Reshaping a nanobody against a halobacterial output domain protein

The target is an archaeal halobacterial output domain-containing protein: MSQHQDNELEKTPGYTTETELVRRYDRPVKVSDAVTSTVTEAIDQWSELSTSPPLWEFVDADKLDGLFKTKANDDSTFRPSVEFNFQGCRVVVLYGPSIRVIIDRYP

The starting binder is a 119-residue nanobody: QVQLVESGGGLVQAGGSLRLSCGASGTIERFDGMGWYRQASGKQRELVASITNSGSTTYADSVKGRFTISRDNAKNTVYLQMNSLKPEDTAVYYCKASYKDGGISIHYWGQGTQVTVSS

The predicted pose of the binder on its target:
């Protein structure tokens, strides 16, 4: 588990460094929408990224959202996390009281 | 969907041994990888040991030679044999199981089991 599940990171807004872009989304929000927003920012921030190939060509947005269709009141006891590759970057989704999306430029 | 349940934690004297077990339930027939992480109070969660479905293992340097990971693929169960325990091994131990589907790596975590090693 990465440092990004740390209580300090859960309370801070997103941040961007040369190698990492992190955004936090308050629920309710679809995981796929949070990922889209974060990836769009990464494309704008890092010149090697582009809109082609499209984010959702190789990752099924409905399948991703389906992984997180648990009761909203369920404490985060059985929270899955997911990761996938987008144009060489590692995209990580942490699902908790808020949704955190992390893009690691050079995994 | 998928539930991981750890057992075998507890209080043990330094030099002692514990065996942790983690069983998986749900619709996934077999995970690609399973492993153990731990988190001591005030520290970041760290990998302890992992094992692939083919039996390849990885260990943190701090536990090599003392801890052994194994798995039973038929039962979707992973074990951590912890020998020669030290007070610095005190932590909550979390089970992790992972699989891939359509380019997505999906990671499930257990609730954790407390291991306390007294000096």
């Amino acid at each position: 588990m990465s440092q990004h599940q740390d209580n300090e990171l859960e309370k801070t807004p997103g941040y961007t460094t040369e190698t990492e872009l992190v955004r936090r989304y308050d629920r309710p929000v679809k995981v796929s929408d949070a990922v889209t927003s974060t990836v769009t920012e990464a494309i704008d921030q890092w010149s090697e990224l582009s809109t082609s190939p499209p984010l959702w060509e190789f990752v099924d947005a409905d399948k991703l959202d389906g992984l997180f269709k648990t009761k909203a009141n369920d404490d985060s006891t059985f929270r899955p996390s997911v990761e996938f590759n987008f144009q060489g970057c590692r995209v990580v989704v942490l699902y908790g009281p808020s949704i955190r999306v992390i893009i690691d430029r050079y995994p | 969907q998928v539930q991981l349940v750890e057992s075998g934690g507890g209080l043990v004297q330094a030099g002692g041994s514990l065996r942790l077990s983690c069983g998986a339930s749900g619709t996934i027939e077999r995970f690609d990888g399973m492993g153990w992480y731990r988190q001591a109070s005030g520290k970041q969660r760290e990998l302890v040991a992992s094992i692939t479905n083919s039996g390849s293992t990885t260990y943190a340097d701090s536990v090599k030679g003392r801890f052994t990971i194994s798995r039973d693929n038929a039962k979707n169960t992973v074990y951590l044999q912890m020998n020669s325990l030290k007070p610095e091994d005190t932590a909550v131990y979390y089970c992790k199981a992972s699989y891939k589907d359509g380019g997505i790596s999906i990671h499930y975590w257990g609730q954790g089991t407390q291991v306390t090693v007294s000096s």

The binder's CDR3 loop pairs backbone to backbone with the target's S81–F84 strand and reaches nearby target residues V59, K63, L67 and P80. Its framework also meets target T77 and F78. Numbering is sequential along each chain, with no antibody scheme.

All structures here are modeled, and all binding outcomes are predicted rather than measured. Each variant is compared with the template, the best design so far, and only improvements carry forward.

True or false: G102L, replacing a CDR3 glycine that grazes target F58 and V59, would boost predicted affinity?

Result: False; predicted affinity falls sharply. Leucine only brushes target K63. The loop may need glycine's small size or flexibility.

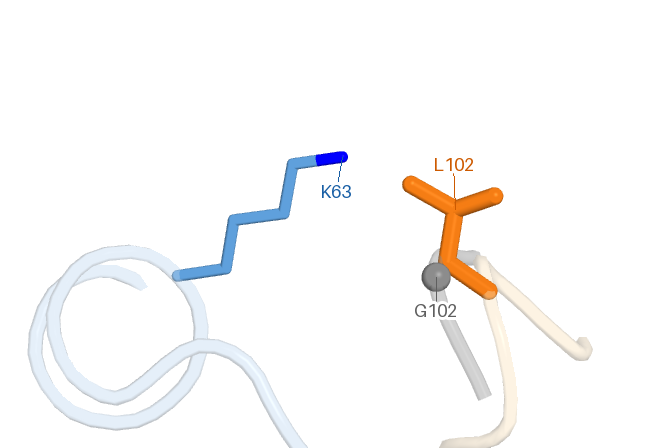
G102L appears beside target K63, with the old residue gray, the new orange and the target blue. These views use one predicted model apiece and draw its polar contacts as dashes; the text follows the consensus of the predictions, so the two can differ.

Does Y108G, removing the CDR3 ring that rests on target P80, make a better or a worse binder?

Result: A far worse binder is predicted, with no reliable placement on the target. The ring against proline probably helps anchor CDR3.

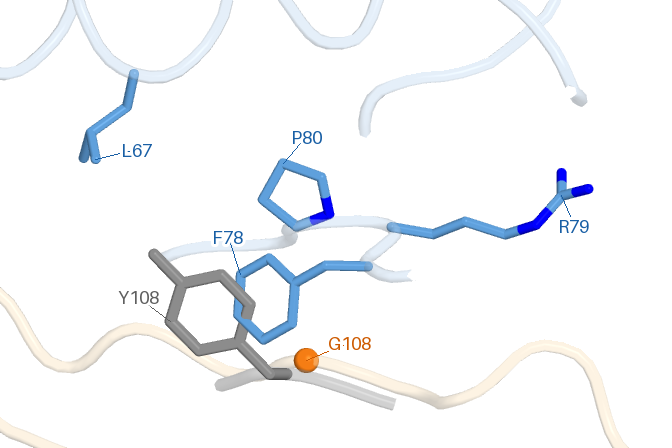
Y108G is shown with target L67, F78, R79 and P80.

If we introduce S105T/I106L, should we expect improvement? Binder S105 pairs with target E83's backbone, while I106 touches target L67, P80 and V82.

Result: No, expect a decline. Threonine keeps the pairing and leucine loses P80, but either substitution could be responsible.

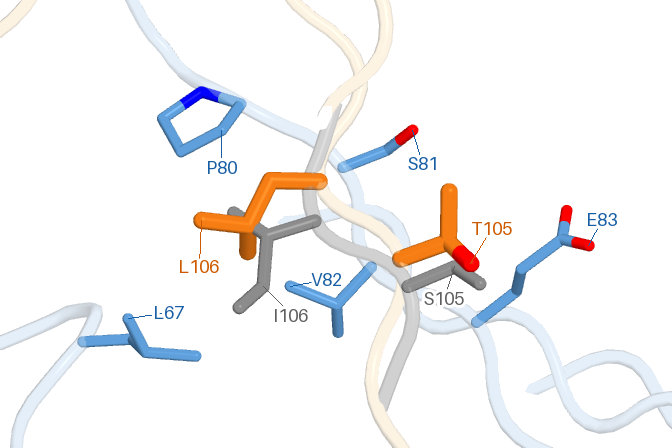
S105T/I106L is shown with target L67 and P80 through E83.

What is the call on G103P, at a CDR3 glycine skimming target E83 and F84: keep, cut or indifferent?

Result: Indifferent; predicted binding is flat. Proline settles against target V59 while binder S105 loses its packing on target E83, possibly an even trade.

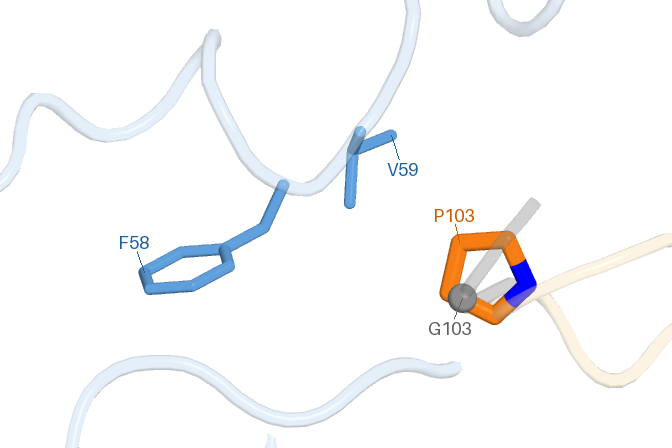
G103P is shown with target F58 and V59.

True or false: Y108W, enlarging the ring on target P80, would raise predicted affinity?

Result: True, predicted affinity goes up, and W108 joins the template. Tryptophan still lies on P80, perhaps covering it more fully.

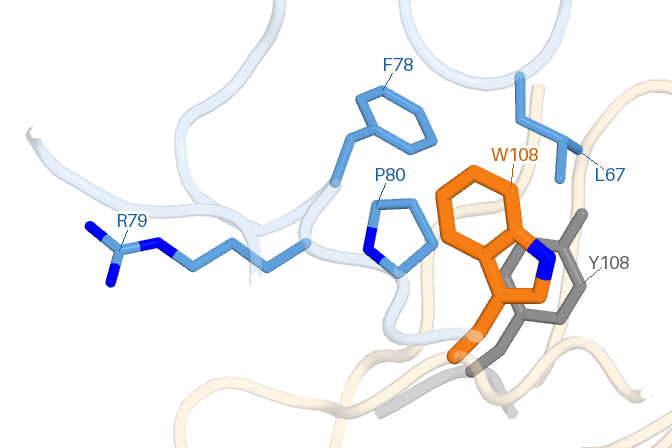
Y108W is shown with target L67, F78, R79 and P80.

Does H107R make the binder better or worse? This CDR3 histidine pairs with target S81's backbone and hydrogen bonds to target E83, lying against both.

Result: Much worse in the prediction, which finds no dependable arrangement. Although arginine's charge complements glutamate, its long side chain may fit poorly along the strand.

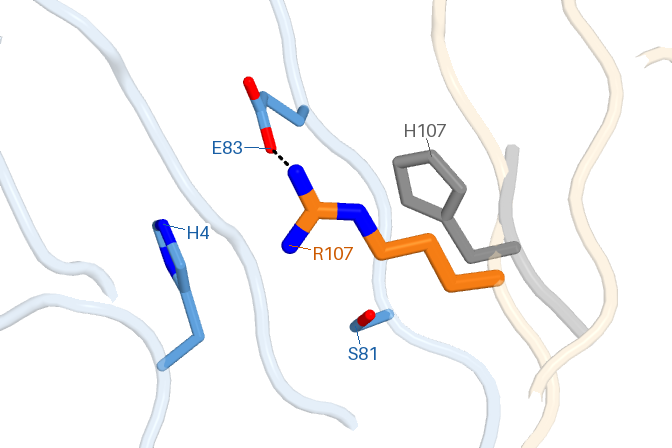
H107R is shown with target H4, S81 and E83.

Should we expect improvement from D101R/W108T? Binder D101 forms a salt bridge with target K63, and W108 covers target P80.

Result: No, expect a steep decline. Arginine merely grazes target L67, and threonine finds no lasting contact. The binder shifts, losing contact with target F78 and hydrogen bonds to target D60 and S81. Both charge reversal beside lysine and ring loss plausibly hurt.

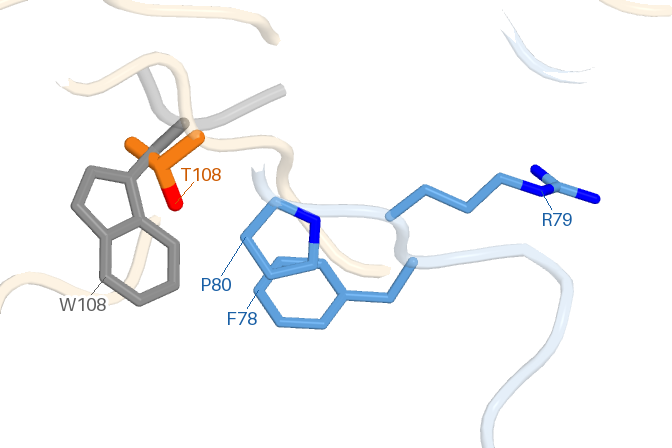
W108T is shown with target F78, R79 and P80.

Keep, cut or indifferent on I104Y/S105I? Binder I104 sits against target V59, L64 and V82, and S105 pairs with target E83.

Result: Keep; predicted binding improves, and both enter the template. Tyrosine adds target D60, K63 and F84 and hydrogen bonds to D60's backbone, while isoleucine preserves the pairing. Binder Q1 and G102 lose hydrogen bonds to target L67 and D60, respectively. The ring's wider reach may explain the gain, though isoleucine's preference for strands could contribute.

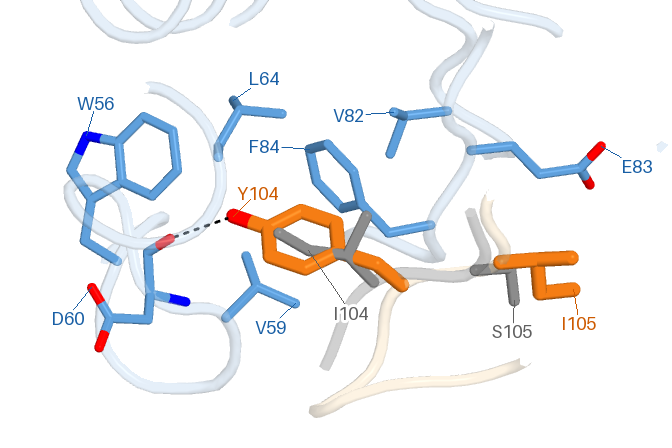
I104Y/S105I is shown with target V59, D60, L64 and V82 through F84.

True or false: Y104F/W108R would boost predicted affinity? It removes the hydroxyl bonded to target D60 and the ring on target P80.

Result: False; predicted affinity drops. Both new residues keep the same neighbors, but 104 loses its hydrogen bond. The binder shifts and its G102 regains a bond to D60. Either missing group could account for the decline.

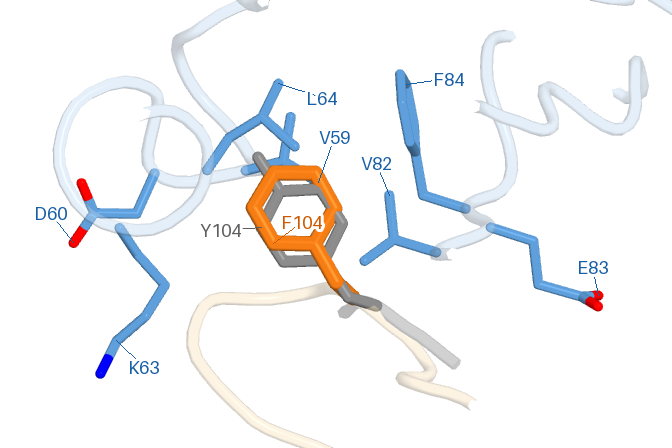
Y104F is shown with target V59, D60, K63, L64, V82 and F84.

Is the binder better or worse with I106L alone, where isoleucine now touches target L67 and V82?

Result: Neither; predicted binding stays comparable. Leucine adds target F68, and a shift brings binder framework residues R45 and Y94 onto the target's T77–F78 loop. Binder D101 and Y104 lose some packing, which may cancel the benefit.

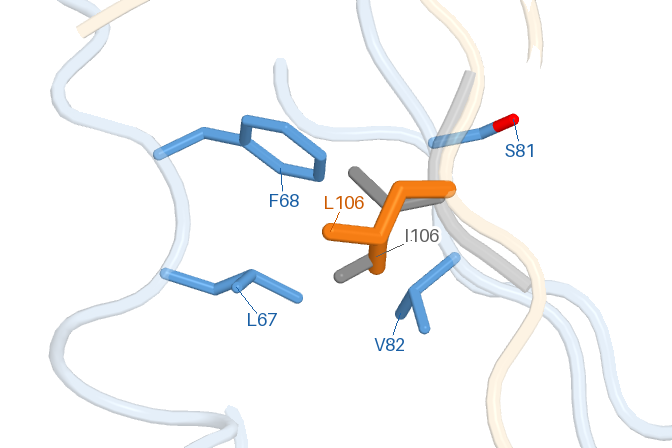
I106L is shown with target L67, F68, S81 and V82.

If we introduce Y99I/G103Y in CDR3, should the binder improve? Y99 brushes target L67, and G103 skims target V59, E83 and F84.

Result: No, expect a decline. Isoleucine has no stable partner. The new tyrosine meets target F58 and V59, but binder Y104 and H107 lose packing on target D60 and S81, respectively, suggesting a disturbed loop.

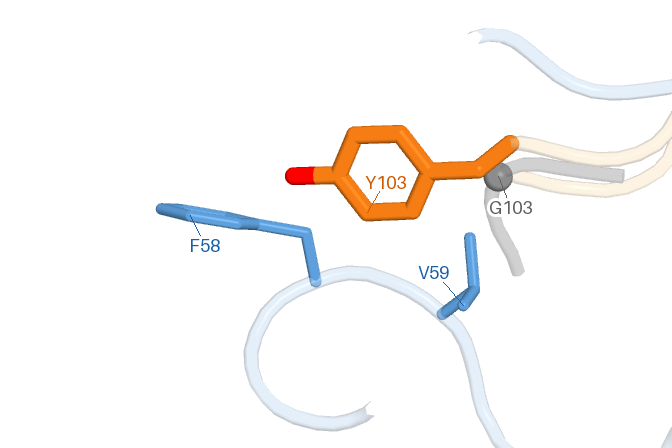
G103Y is shown with target F58 and V59.

What is the call on S54G/W108Y: keep, cut or indifferent? Binder S54 in CDR2 has no regular target contact, while W108 rests on target P80.

Result: Indifferent; predicted binding is level. Glycine adds no contact and tyrosine retains P80. Tryptophan's earlier advantage may depend on the template, or S54G may mask its loss.

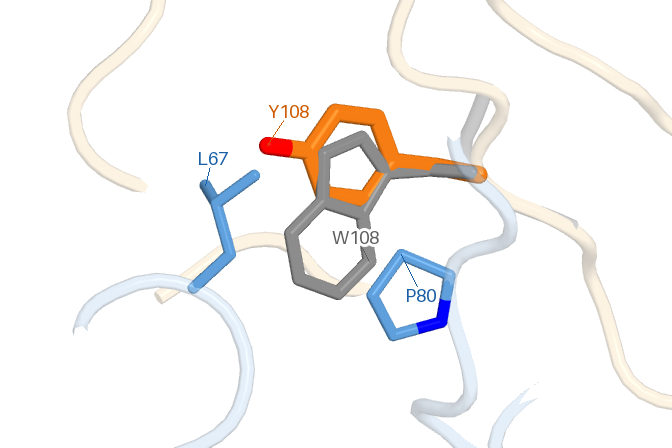
W108Y is shown with target L67 and P80.

True or false: D101Q/H107K would raise predicted affinity? Binder D101 bridges to target K63, and H107 bonds with target S81 and E83.

Result: False; predicted affinity plunges, and no trustworthy placement emerges. Glutamine cannot form the salt bridge, and lysine may fit as poorly as arginine, though their effects cannot be separated.

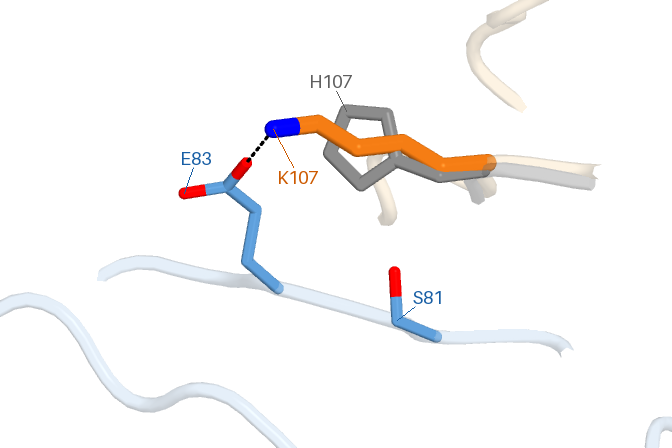
H107K is shown with target S81 and E83.

Does G33E, at a CDR1 position without lasting target contact, make a better or a worse binder?

Result: Neither; the prediction stays comparable. Glutamate likewise finds no steady partner on the target.

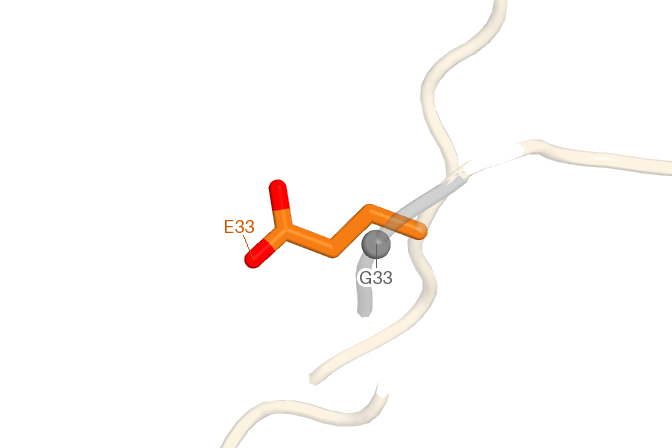
G33E is shown with no target residue near enough to draw.

Should we expect a gain from D101Y/W108Y, replacing the acid paired with target K63 and the ring on target P80?

Result: No, expect weaker binding. Y101 lies against target K63 and L67, Y108 keeps P80, and binder Y104 loses K63. Since W108Y appears tolerated alongside S54G, the missing salt bridge is the likelier cause.

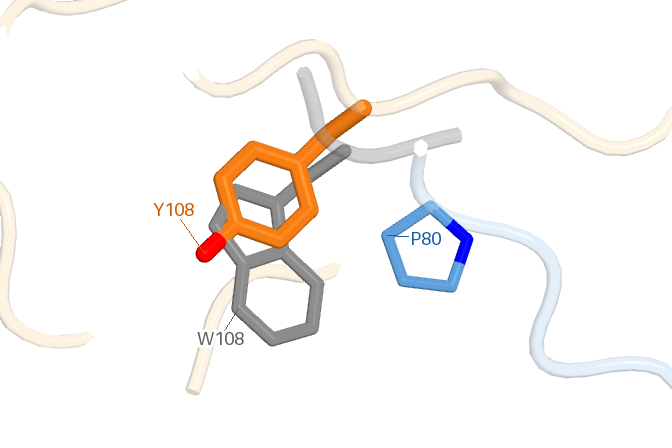
W108Y is shown with target P80.

Keep, cut or indifferent on Y104I/I106V? Binder Y104 spans target V59, D60, K63, L64, V82 and F84, while I106 touches target L67 and V82.

Result: Cut; predicted binding worsens. Isoleucine retains only V59, L64 and V82, whereas valine keeps both partners. That points toward the lost ring and hydrogen bond, without clearing the smaller valine.

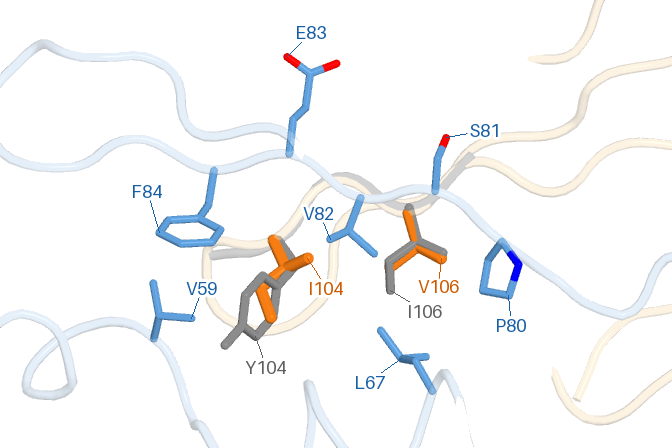
Y104I/I106V is shown with target V59, L67 and P80 through F84.

True or false: G102A/Y104W would boost predicted affinity? Binder G102 grazes target F58, V59 and K63, and Y104 bonds to target D60 from between helix and strand.

Result: False; predicted affinity falls steeply. The binder shifts, alanine makes no consistent contact, and tryptophan loses D60. Extra bulk at either position may distort the loop.

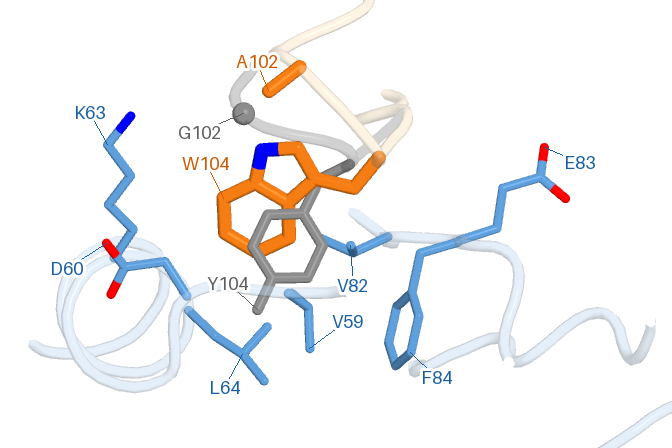
G102A/Y104W is shown with target V59, D60, K63, L64, V82 and F84.

Is the binder better or worse with G33E/I106L together? Binder G33 has no steady partner, and I106 touches target L67 and V82.

Result: A better binder is predicted, and both enter the template. Leucine again adds target F68 as binder R45 and Y94 shift onto the target's T77–F78 loop, while binder Y104 and H107 shed some packing. E33 makes no stable contact, so the contacts do not explain why two separately neutral substitutions help together.

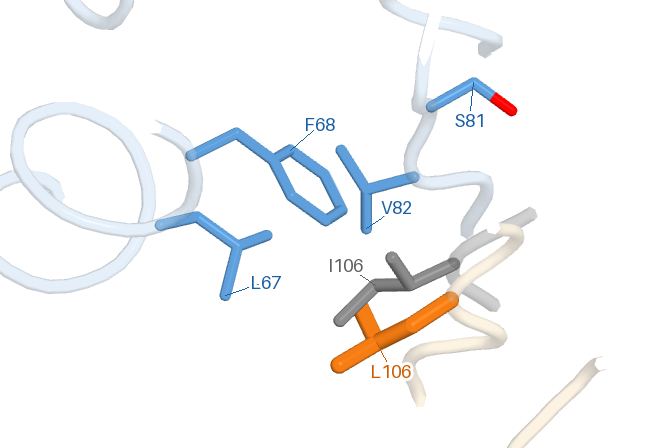
I106L is shown with target L67, F68, S81 and V82.

The best design carries G33E/I104Y/S105I/I106L/Y108W and is predicted to bind far better than the start, with a confidently modeled interface: QVQLVESGGGLVQAGGSLRLSCGASGTIERFDEMGWYRQASGKQRELVASITNSGSTTYADSVKGRFTISRDNAKNTVYLQMNSLKPEDTAVYYCKASYKDGGYILHWWGQGTQVTVSS

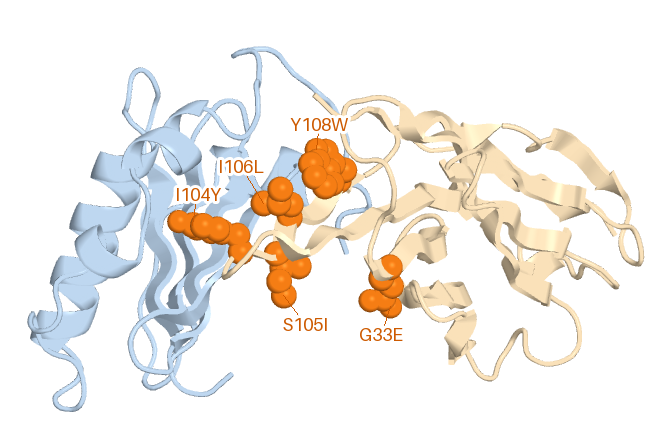
The final complex shows the target in pale blue and the binder in pale orange, with changed side chains as orange spheres.

What does this target want from a binder? The predictions favor a CDR3 whose positions 105 and 107 pair with the backbone of target E83 and S81. Isoleucine serves at 105, and histidine at 107 also hydrogen bonds to E83. They favor aspartate at 101 opposite target K63, and tyrosine at 104 to cover target V82 and F84 while bonding to D60's backbone. Position 108 suits an aromatic ring, tryptophan or tyrosine, which rests on target P80 in earlier templates and on F68 in the final model. Position 106 suits an aliphatic side chain against target L67 and V82, with leucine coming out ahead only alongside E33. In that design, binder framework residues R45, Y94 and W109 also gather on target F78.

The predictions argue against losing the acid at 101, enlarging glycine 102, placing a long positive side chain at 107 or removing the ring at 108. Every replacement of Y104 also fares worse, though each comes with a second substitution.